# A nanobody against an HxlR-type helix-turn-helix protein

The starting nanobody sits across strands, loops and helices of an HTH hxlR-type domain-containing protein from Bacillales, using its three binding loops (CDRs) and part of its framework.

Target sequence: MSDFKSDQYGPCTLTVKHACPIELTMHIMGGKWKGIILSLLSKSPMYYNAMRREIPGITQRILTLQLRSMEKDGLIEREETNDNPKRVLYYLTDLGENFVPILKSLEQWGNAYISKQEEGSNLWKVIEDEKKR

Starting nanobody: QWQLVESGGGLVQAGGSLRLSCTASGFPVNLANMGWYRQTAGNEREWVALITRGGNTVYADSVKGRFTISRDNAKNTVYLQMNSLKPEDTAVYYCTATHAGRGARRERYWGQGTPVTVSS

Here is the predicted structure of the unmutated complex.
Amino acid sequence: MSDFKSDQYGPCTLTVKHACPIELTMHIMGGKWKGIILSLLSKSPMYYNAMRREIPGITQRILTLQLRSMEKDGLIEREETNDNPKRVLYYLTDLGENFVPILKSLEQWGNAYISKQEEGSNLWKVIEDEKKR
Amino acid sequence: QWQLVESGGGLVQAGGSLRLSCTASGFPVNLANMGWYRQTAGNEREWVALITRGGNTVYADSVKGRFTISRDNAKNTVYLQMNSLKPEDTAVYYCTATHAGRGARRERYWGQGTPVTVSS
Repeated sequence: MSDFKSDQYGPCTLTVKHACPIELTMHIMGGKWKGIILSLLSKSPMYYNAMRREIPGITQRILTLQLRSMEKDGLIEREETNDNPKRVLYYLTDLGENFVPILKSLEQWGNAYISKQEEGSNLWKVIEDEKKR
Repeated sequence: QWQLVESGGGLVQAGGSLRLSCTASGFPVNLANMGWYRQTAGNEREWVALITRGGNTVYADSVKGRFTISRDNAKNTVYLQMNSLKPEDTAVYYCTATHAGRGARRERYWGQGTPVTVSS
């Protein structure tokens, strides 16, 4: 990220000279965990161990890697406390905050997608129930 | 460009109160994460309080319940209300603002510091 060059990016249409900004966004925010982490931090700053407890299935190794990546990409900041034991508080940067409305739109789209799949599943269940006869 | 100027420090008796002010210029305080650090002689700066861009506040355990961070967007000023002061609160207090700089780099800005002395 320190060597970012804006002239490497252009419209997401067919161009051989430029990377697509949507591709950059998906690289930065893609995967299972970063959206969940950003969503939690959009509600309140959180300590590391609180995030680990709140995110089902995340391992310590994976959480550490995700947070390091998000920090390198400028989405989150951290503060080390002088507590005993020491704790690390994470919170969004202004860049991370600017992504929150986009994340909410992604969630809305995902909810609509889930609803359409449930309509298909209901039909599938009716078909399966008829087969039992 | 970004400047932070603290004021309100001074000498106070244990159990007393002070309100520190941090006036920002060059940016609106409600568009940055703002905070306070403090430093005693011979030690590293220690984090005291944070107010996020969104208005959430968090405090170090040593000051929780005694200190309150707030902001006044009209005056472009962040406050630290310090109540029930103890001699161990004696330090130079620094206002700080953090911003994702050019690209993904984070930049942290500091005020000059305002000294607080709590006598027993």

Residues are numbered sequentially along each chain, not by an antibody scheme. CDR1 and CDR2 meet the target's Tyr91, CDR2 also covers its Pro45, and CDR3 faces its acidic Glu77, Glu79 and Asp94. All structures and binding outcomes here are computed predictions, not experimental measurements.

Each mutant carries substitutions in the nanobody and is compared with the template, the best design so far.

## 1. Positions 33 and 53

Asparagine 33 changes to arginine and arginine 53 to asparagine. Asn33 contacts target Tyr91 and the Leu92 backbone; Arg53 contacts target Asp94, Glu97 and Asn98. The modelled interaction gets weaker. No reliable pose emerges to show which substitution is responsible.

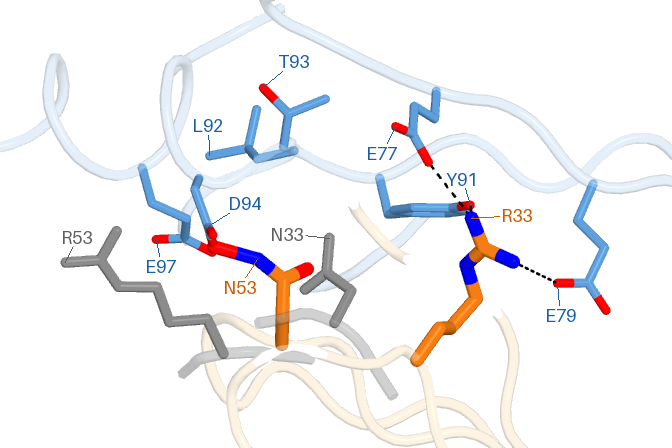
Asparagine 33 to arginine and arginine 53 to asparagine, with old side chains gray, new ones orange and target residues, including Tyr91 and Asp94, blue. Throughout, dashed lines are the polar contacts of just the one model drawn; the text follows the consensus of the predictions, so the two can differ.

## 2. Positions 31 and 50

Leucine 31, which grazes target Asp94, and leucine 50, which rests against target Tyr91, both change to tyrosine. The predicted effect is negative. The nanobody's placement is uncertain, so crowding at position 50 is only a possibility.

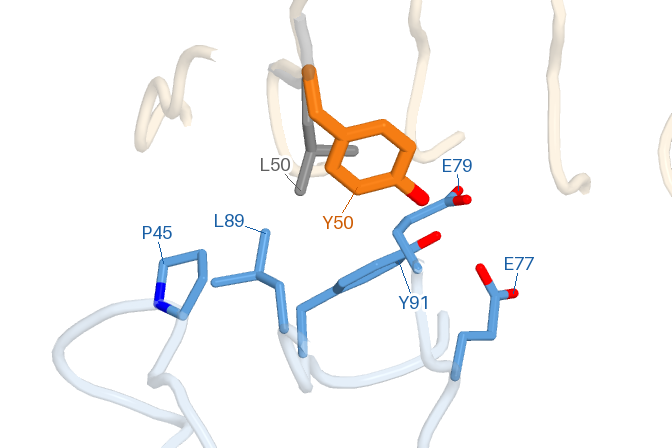
Leucine 50 to tyrosine, laid onto the template's pose near target Pro45 and Tyr91.

## 3. Positions 33 and 104

This mutant changes asparagine 33 to isoleucine and alanine 104, beside target Met1, to serine. Asn33 hydrogen-bonds to the target's Leu92 backbone. The pair is expected to reduce affinity. The geometry is unresolved, though isoleucine's inability to form side-chain hydrogen bonds may contribute.

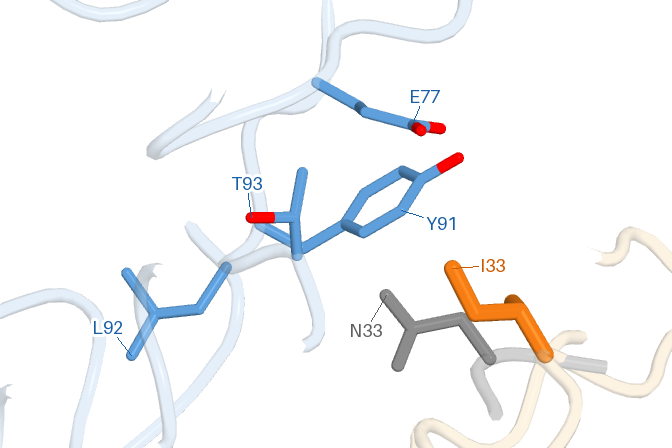
Asparagine 33 to isoleucine, beside target Tyr91 and Leu92.

## 4. Positions 50 and 108

Leucine 50 to methionine alters a neighbour of target Tyr91, while arginine 108 to asparagine replaces the salt-bridge partner of target Glu79. The modelled interaction weakens. Lost charge pairing is a plausible cause, but there is no dependable structure to confirm it.

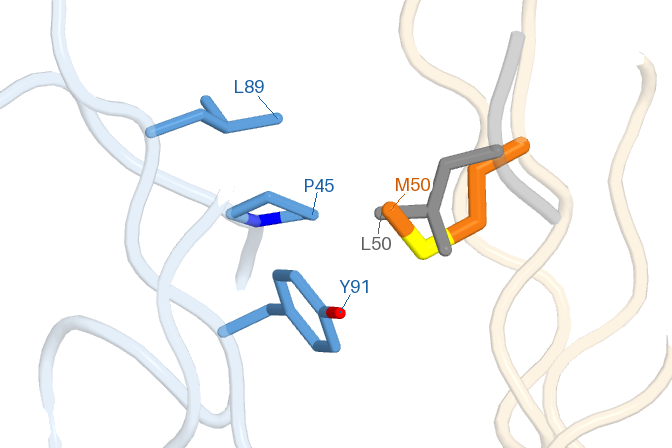
Leucine 50 to methionine, among target Pro45, Leu89 and Tyr91.

## 5. Positions 53 and 56

Arginine 53 and asparagine 56, hydrogen-bonded to the target backbone at Asp94 and Lys43 respectively, both change to glutamate. Affinity is expected to fall. The new contacts cannot be assigned, although target Asp94 and Glu97 might repel an added acid.

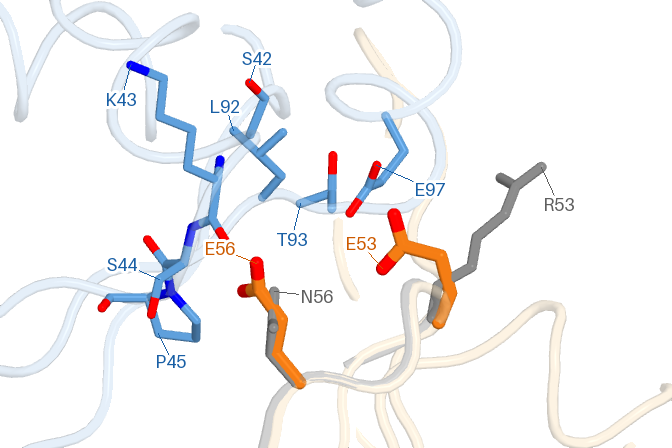
Arginine 53 and asparagine 56 to glutamate, laid onto the template's pose near target Lys43 and Glu97.

## 6. Position 106

Arginine 106, which lies against target Glu77 without forming a salt bridge, changes to valine. The modelled interaction gets much stronger, and this mutant becomes the template.

Val106 keeps the contact. The nanobody's Asn33 gains a hydrogen bond to Glu77, while its His99 loses one to target Asp94. A compact, branched side chain probably fits this spot better and leaves room for polar partners to reach the carboxylate.

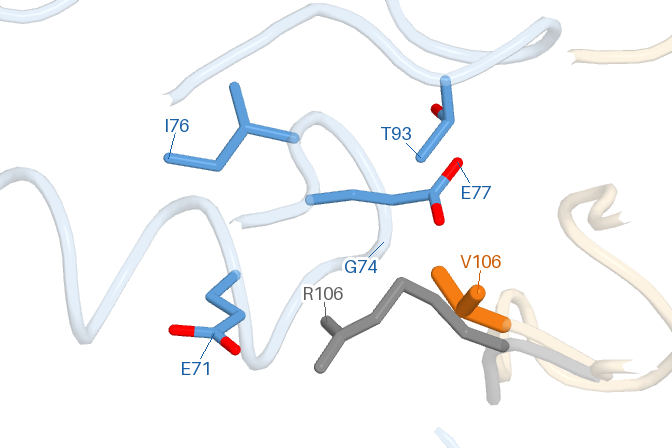
Arginine 106 to valine, beside target Ile76 and Glu77.

## 7. Positions 53 and 103

Arginine 53 to glutamine accompanies glycine 103 to threonine. In this template Arg53 also forms a salt bridge with target Glu97, and Gly103 brushes target Met1. The predicted effect is strongly negative. Without a trustworthy pose, lost contacts cannot be distinguished from lost glycine flexibility.

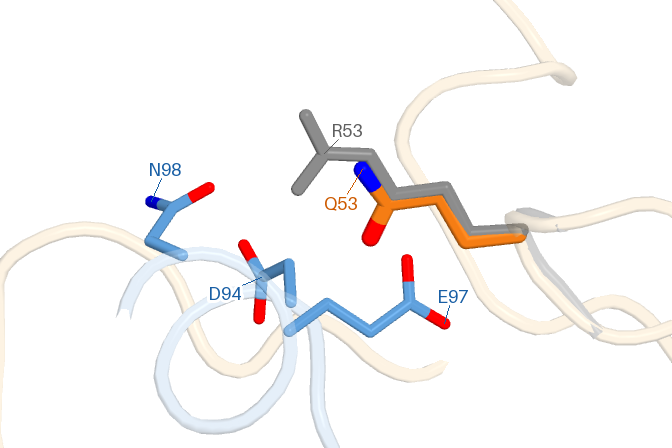
Arginine 53 to glutamine, laid onto the template's pose near target Asp94, Glu97 and Asn98.

## 8. Positions 50 and 100

Leucine 50, against target Tyr91, changes to glutamine, and alanine 100 to leucine. Ala100 touches target Leu95 and hydrogen-bonds through its backbone to target Asp94. The substitutions are expected to reduce affinity sharply. The complex is poorly defined; either polarity at 50 or extra length at 100 could be responsible.

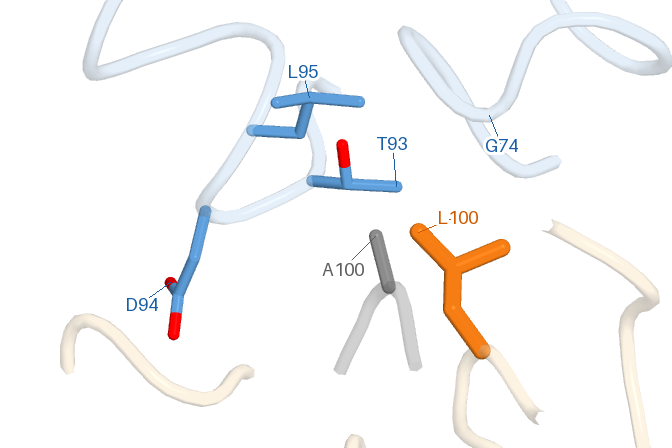
Alanine 100 to leucine, near target Asp94 and Leu95.

## 9. Positions 59 and 108

Tyrosine 59 changes to tryptophan and arginine 108 to serine. Tyr59 scarcely reaches target Tyr47, whereas Arg108 now pairs with both target Glu77 and Glu79. The modelled interaction gets far weaker. No clear binding arrangement results, but removal of those salt bridges is a likely factor.

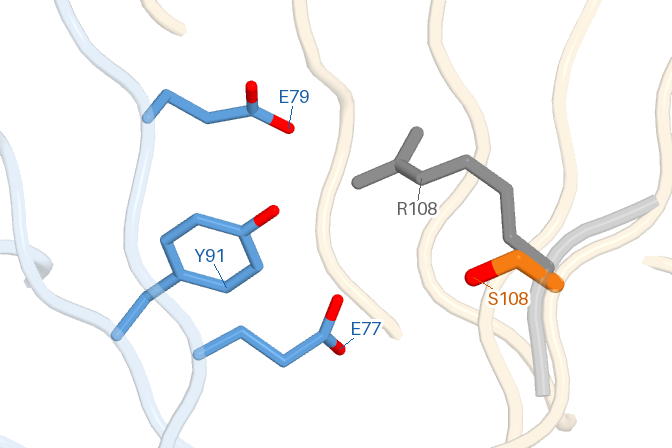
Arginine 108 to serine, laid onto the template's pose near target Glu77 and Glu79.

## 10. Positions 31 and 98

Leucine 31, at the fringe of target Asp94, changes to arginine, and threonine 98, which touches and hydrogen-bonds to target Glu77, to serine. The predicted effect is positive, and both substitutions carry forward.

Ser98 retains the hydrogen bond with less packing, Arg31 remains peripheral, and the nanobody's Arg108 gains a hydrogen bond to target Tyr91. Removing a methyl group may let this polar network settle, or the added positive charge may suit the acidic surface.

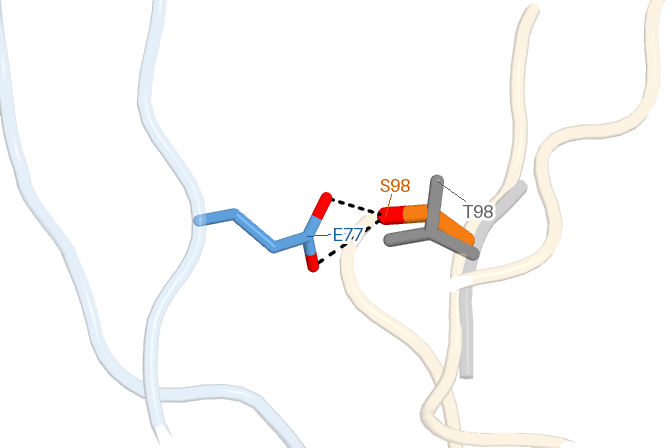
Threonine 98 to serine, beside target Glu77.

## 11. Positions 53 and 58

Arginine 53 changes to valine and valine 58 to alanine. Arg53 makes polar contacts with target Asp94, Glu97 and Asn98; Val58 touches target Pro45 and Leu89. The pair is expected to enhance affinity and joins the template.

Val53 still lies against Asp94 and Glu97, without the polar bonds, and Ala58 keeps only Pro45. Elsewhere in CDR2, Leu50 gains target Pro45, Thr52 moves from that proline to target Tyr91, and Asn56 leaves it and hydrogen-bonds to the target's Ser42 backbone. The smaller side chains may let the loop reseat, though neither can be credited alone.

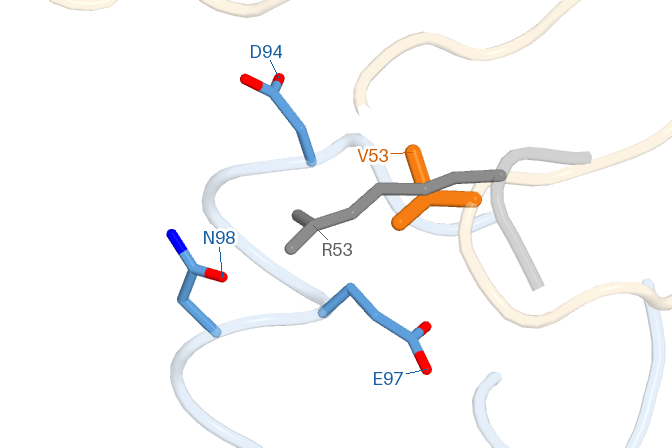
Arginine 53 to valine, near target Asp94, Glu97 and Asn98.

## 12. Positions 50 and 104

Leucine 50, touching target Pro45 and Tyr91, changes to valine, and alanine 104, now skimming target Lys72 to Gly74 and Leu95, to histidine. Predicted affinity is essentially unchanged, so the template stays. His104 rests on Leu95, but Val50 loses Pro45 and the nanobody's Arg108 loses its bond to Tyr91. Gains and losses may cancel.

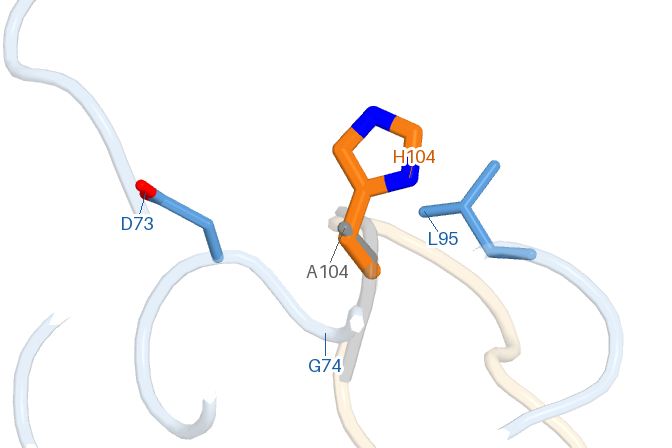
Alanine 104 to histidine, near target Asp73, Gly74 and Leu95.

## 13. Positions 52 and 106

Threonine 52, against target Tyr91, changes to arginine, and valine 106, against target Glu77, to proline. A large loss of affinity is predicted. The nanobody cannot be placed reliably; arginine might crowd the interface, or proline might distort CDR3.

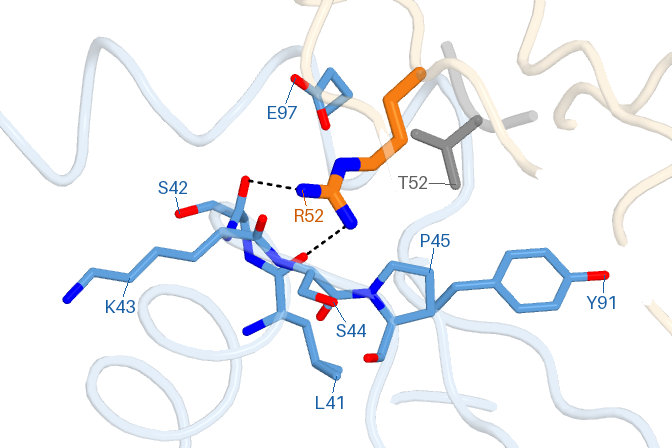
Threonine 52 to arginine, near target Pro45 and Tyr91.

## 14. Position 100

Alanine 100, in contact with target Asp94 and Leu95, changes to valine. The predicted effect is neutral, and the template keeps alanine. Val100 preserves the backbone hydrogen bond and also touches target Thr93, suggesting room for a little more bulk but no reward for it.

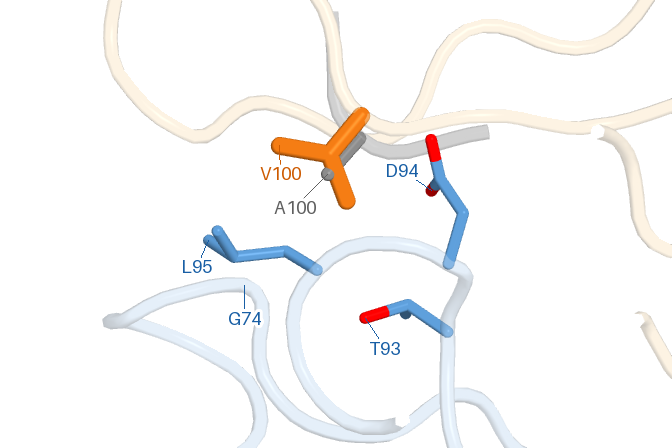
Alanine 100 to valine, beside target Thr93, Asp94 and Leu95.

## 15. Positions 50 and 56

Leucine 50 to tyrosine is combined with asparagine 56 to threonine. Leu50 spans target Pro45 and Tyr91; Asn56 contacts target Ser42 and Ser44. The modelled interaction weakens greatly.

Tyr50 reaches target Glu79 and hydrogen-bonds to Tyr91 but leaves Pro45, while Thr56 keeps Ser44 and loses the Ser42 backbone bond. The new contacts apparently fail to compensate, perhaps because the ring is too bulky here.

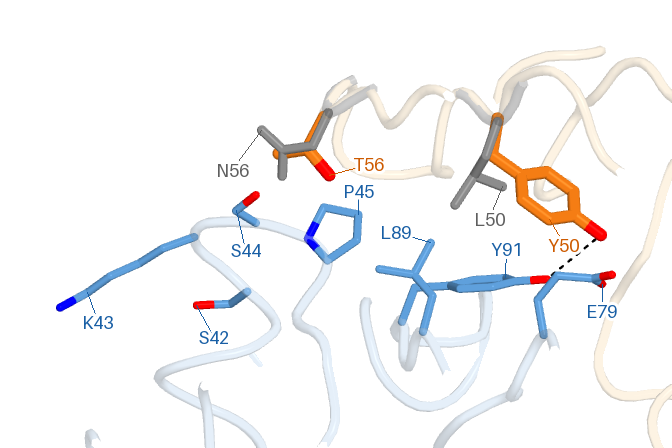
Leucine 50 to tyrosine and asparagine 56 to threonine, near target Ser42, Pro45 and Tyr91.

## 16. Positions 50 and 52

Two neighbours of target Tyr91 change: leucine 50 to valine and threonine 52 to phenylalanine. This is expected to reduce affinity severely. The pose is uncertain, but since Val50 is tolerated in mutant 12, the large ring at 52 is the likelier cause.

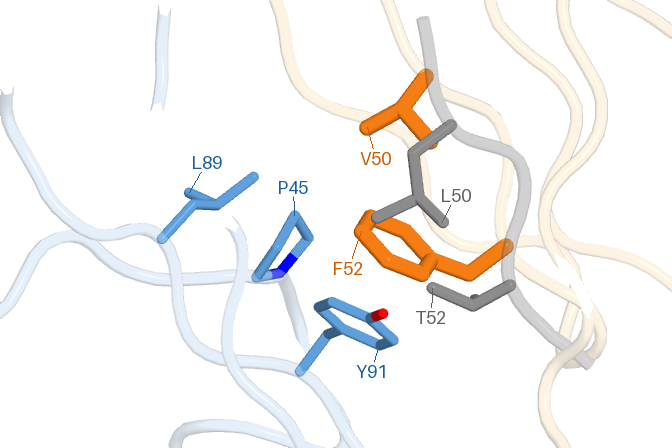
Leucine 50 to valine and threonine 52 to phenylalanine, near target Pro45, Leu89 and Tyr91.

## 17. Positions 54 and 108

Glycine 54, just within reach of target Glu97, changes to glutamine, and arginine 108, bonded to target Glu77, Glu79 and Tyr91, to tyrosine. The predicted effect is large and negative.

Gln54 meets Glu97, but Tyr108 only grazes Glu77. In CDR2, Asn56 trades target Ser42 and Ser44 for Pro45, which Ala58 releases. The lost salt bridges probably matter, although the CDR2 shift may also contribute.

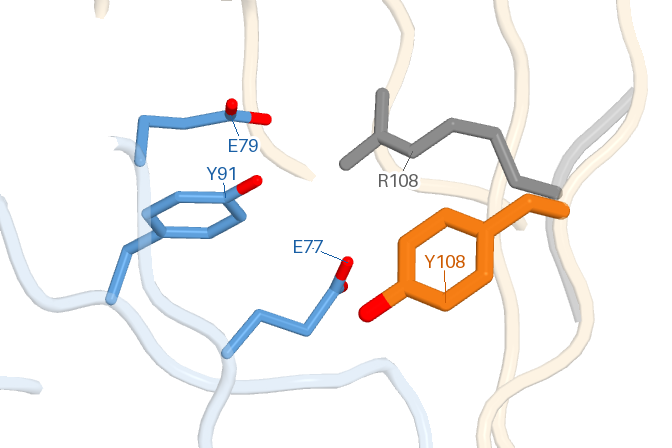
Arginine 108 to tyrosine, near target Glu77, Glu79 and Tyr91.

## What the target wants from a binder

Mutant 11 is the best design overall, with a far stronger modelled interaction than the start. It carries Arg31, Val53, Ala58, Ser98 and Val106.

Final nanobody: QWQLVESGGGLVQAGGSLRLSCTASGFPVNRANMGWYRQTAGNEREWVALITVGGNTAYADSVKGRFTISRDNAKNTVYLQMNSLKPEDTAVYYCTASHAGRGARVERYWGQGTPVTVSS

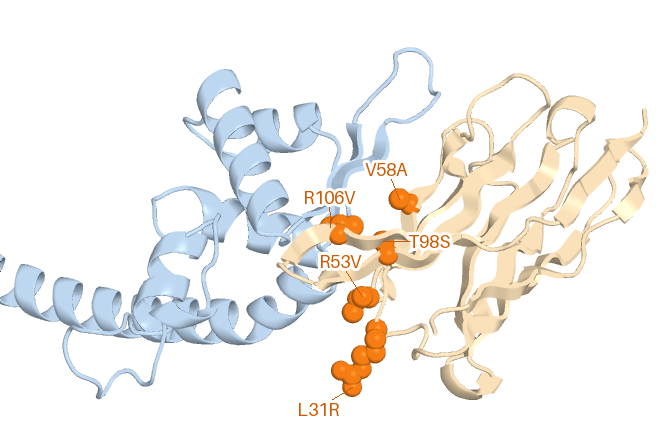
The final complex, with the target pale blue, the nanobody pale orange and side chains that differ from the start as orange spheres.

The predictions favor a polar network around target Glu77 and Glu79: salt bridges from the nanobody's Arg108, and hydrogen bonds from its Asn33, Tyr37 and Ser98. Yet an acidic surface does not call for arginine everywhere. Compact valine at 106 gives the only predicted gain traceable to a single substitution, and valine also serves at 53 alongside Ala58.

Over target Pro45 and Tyr91, the predictions favor modestly sized side chains, namely the nanobody's Leu50, Thr52 and Ala58, with Asn56 bonding to the nearby target backbone. Alanine or valine suits position 100. Framework residues Tyr37, Glu46, Trp47 and Asp61 also contact the target, but their importance is untested.

The predictions disfavor mutants that replace Asn33 or Arg108, put bulky residues at 50 or 52, place acids at 53 and 56, or introduce proline at 106. These cautions all come from paired substitutions, so they are firmest where the pattern recurs, as with losing Arg108 or crowding target Tyr91.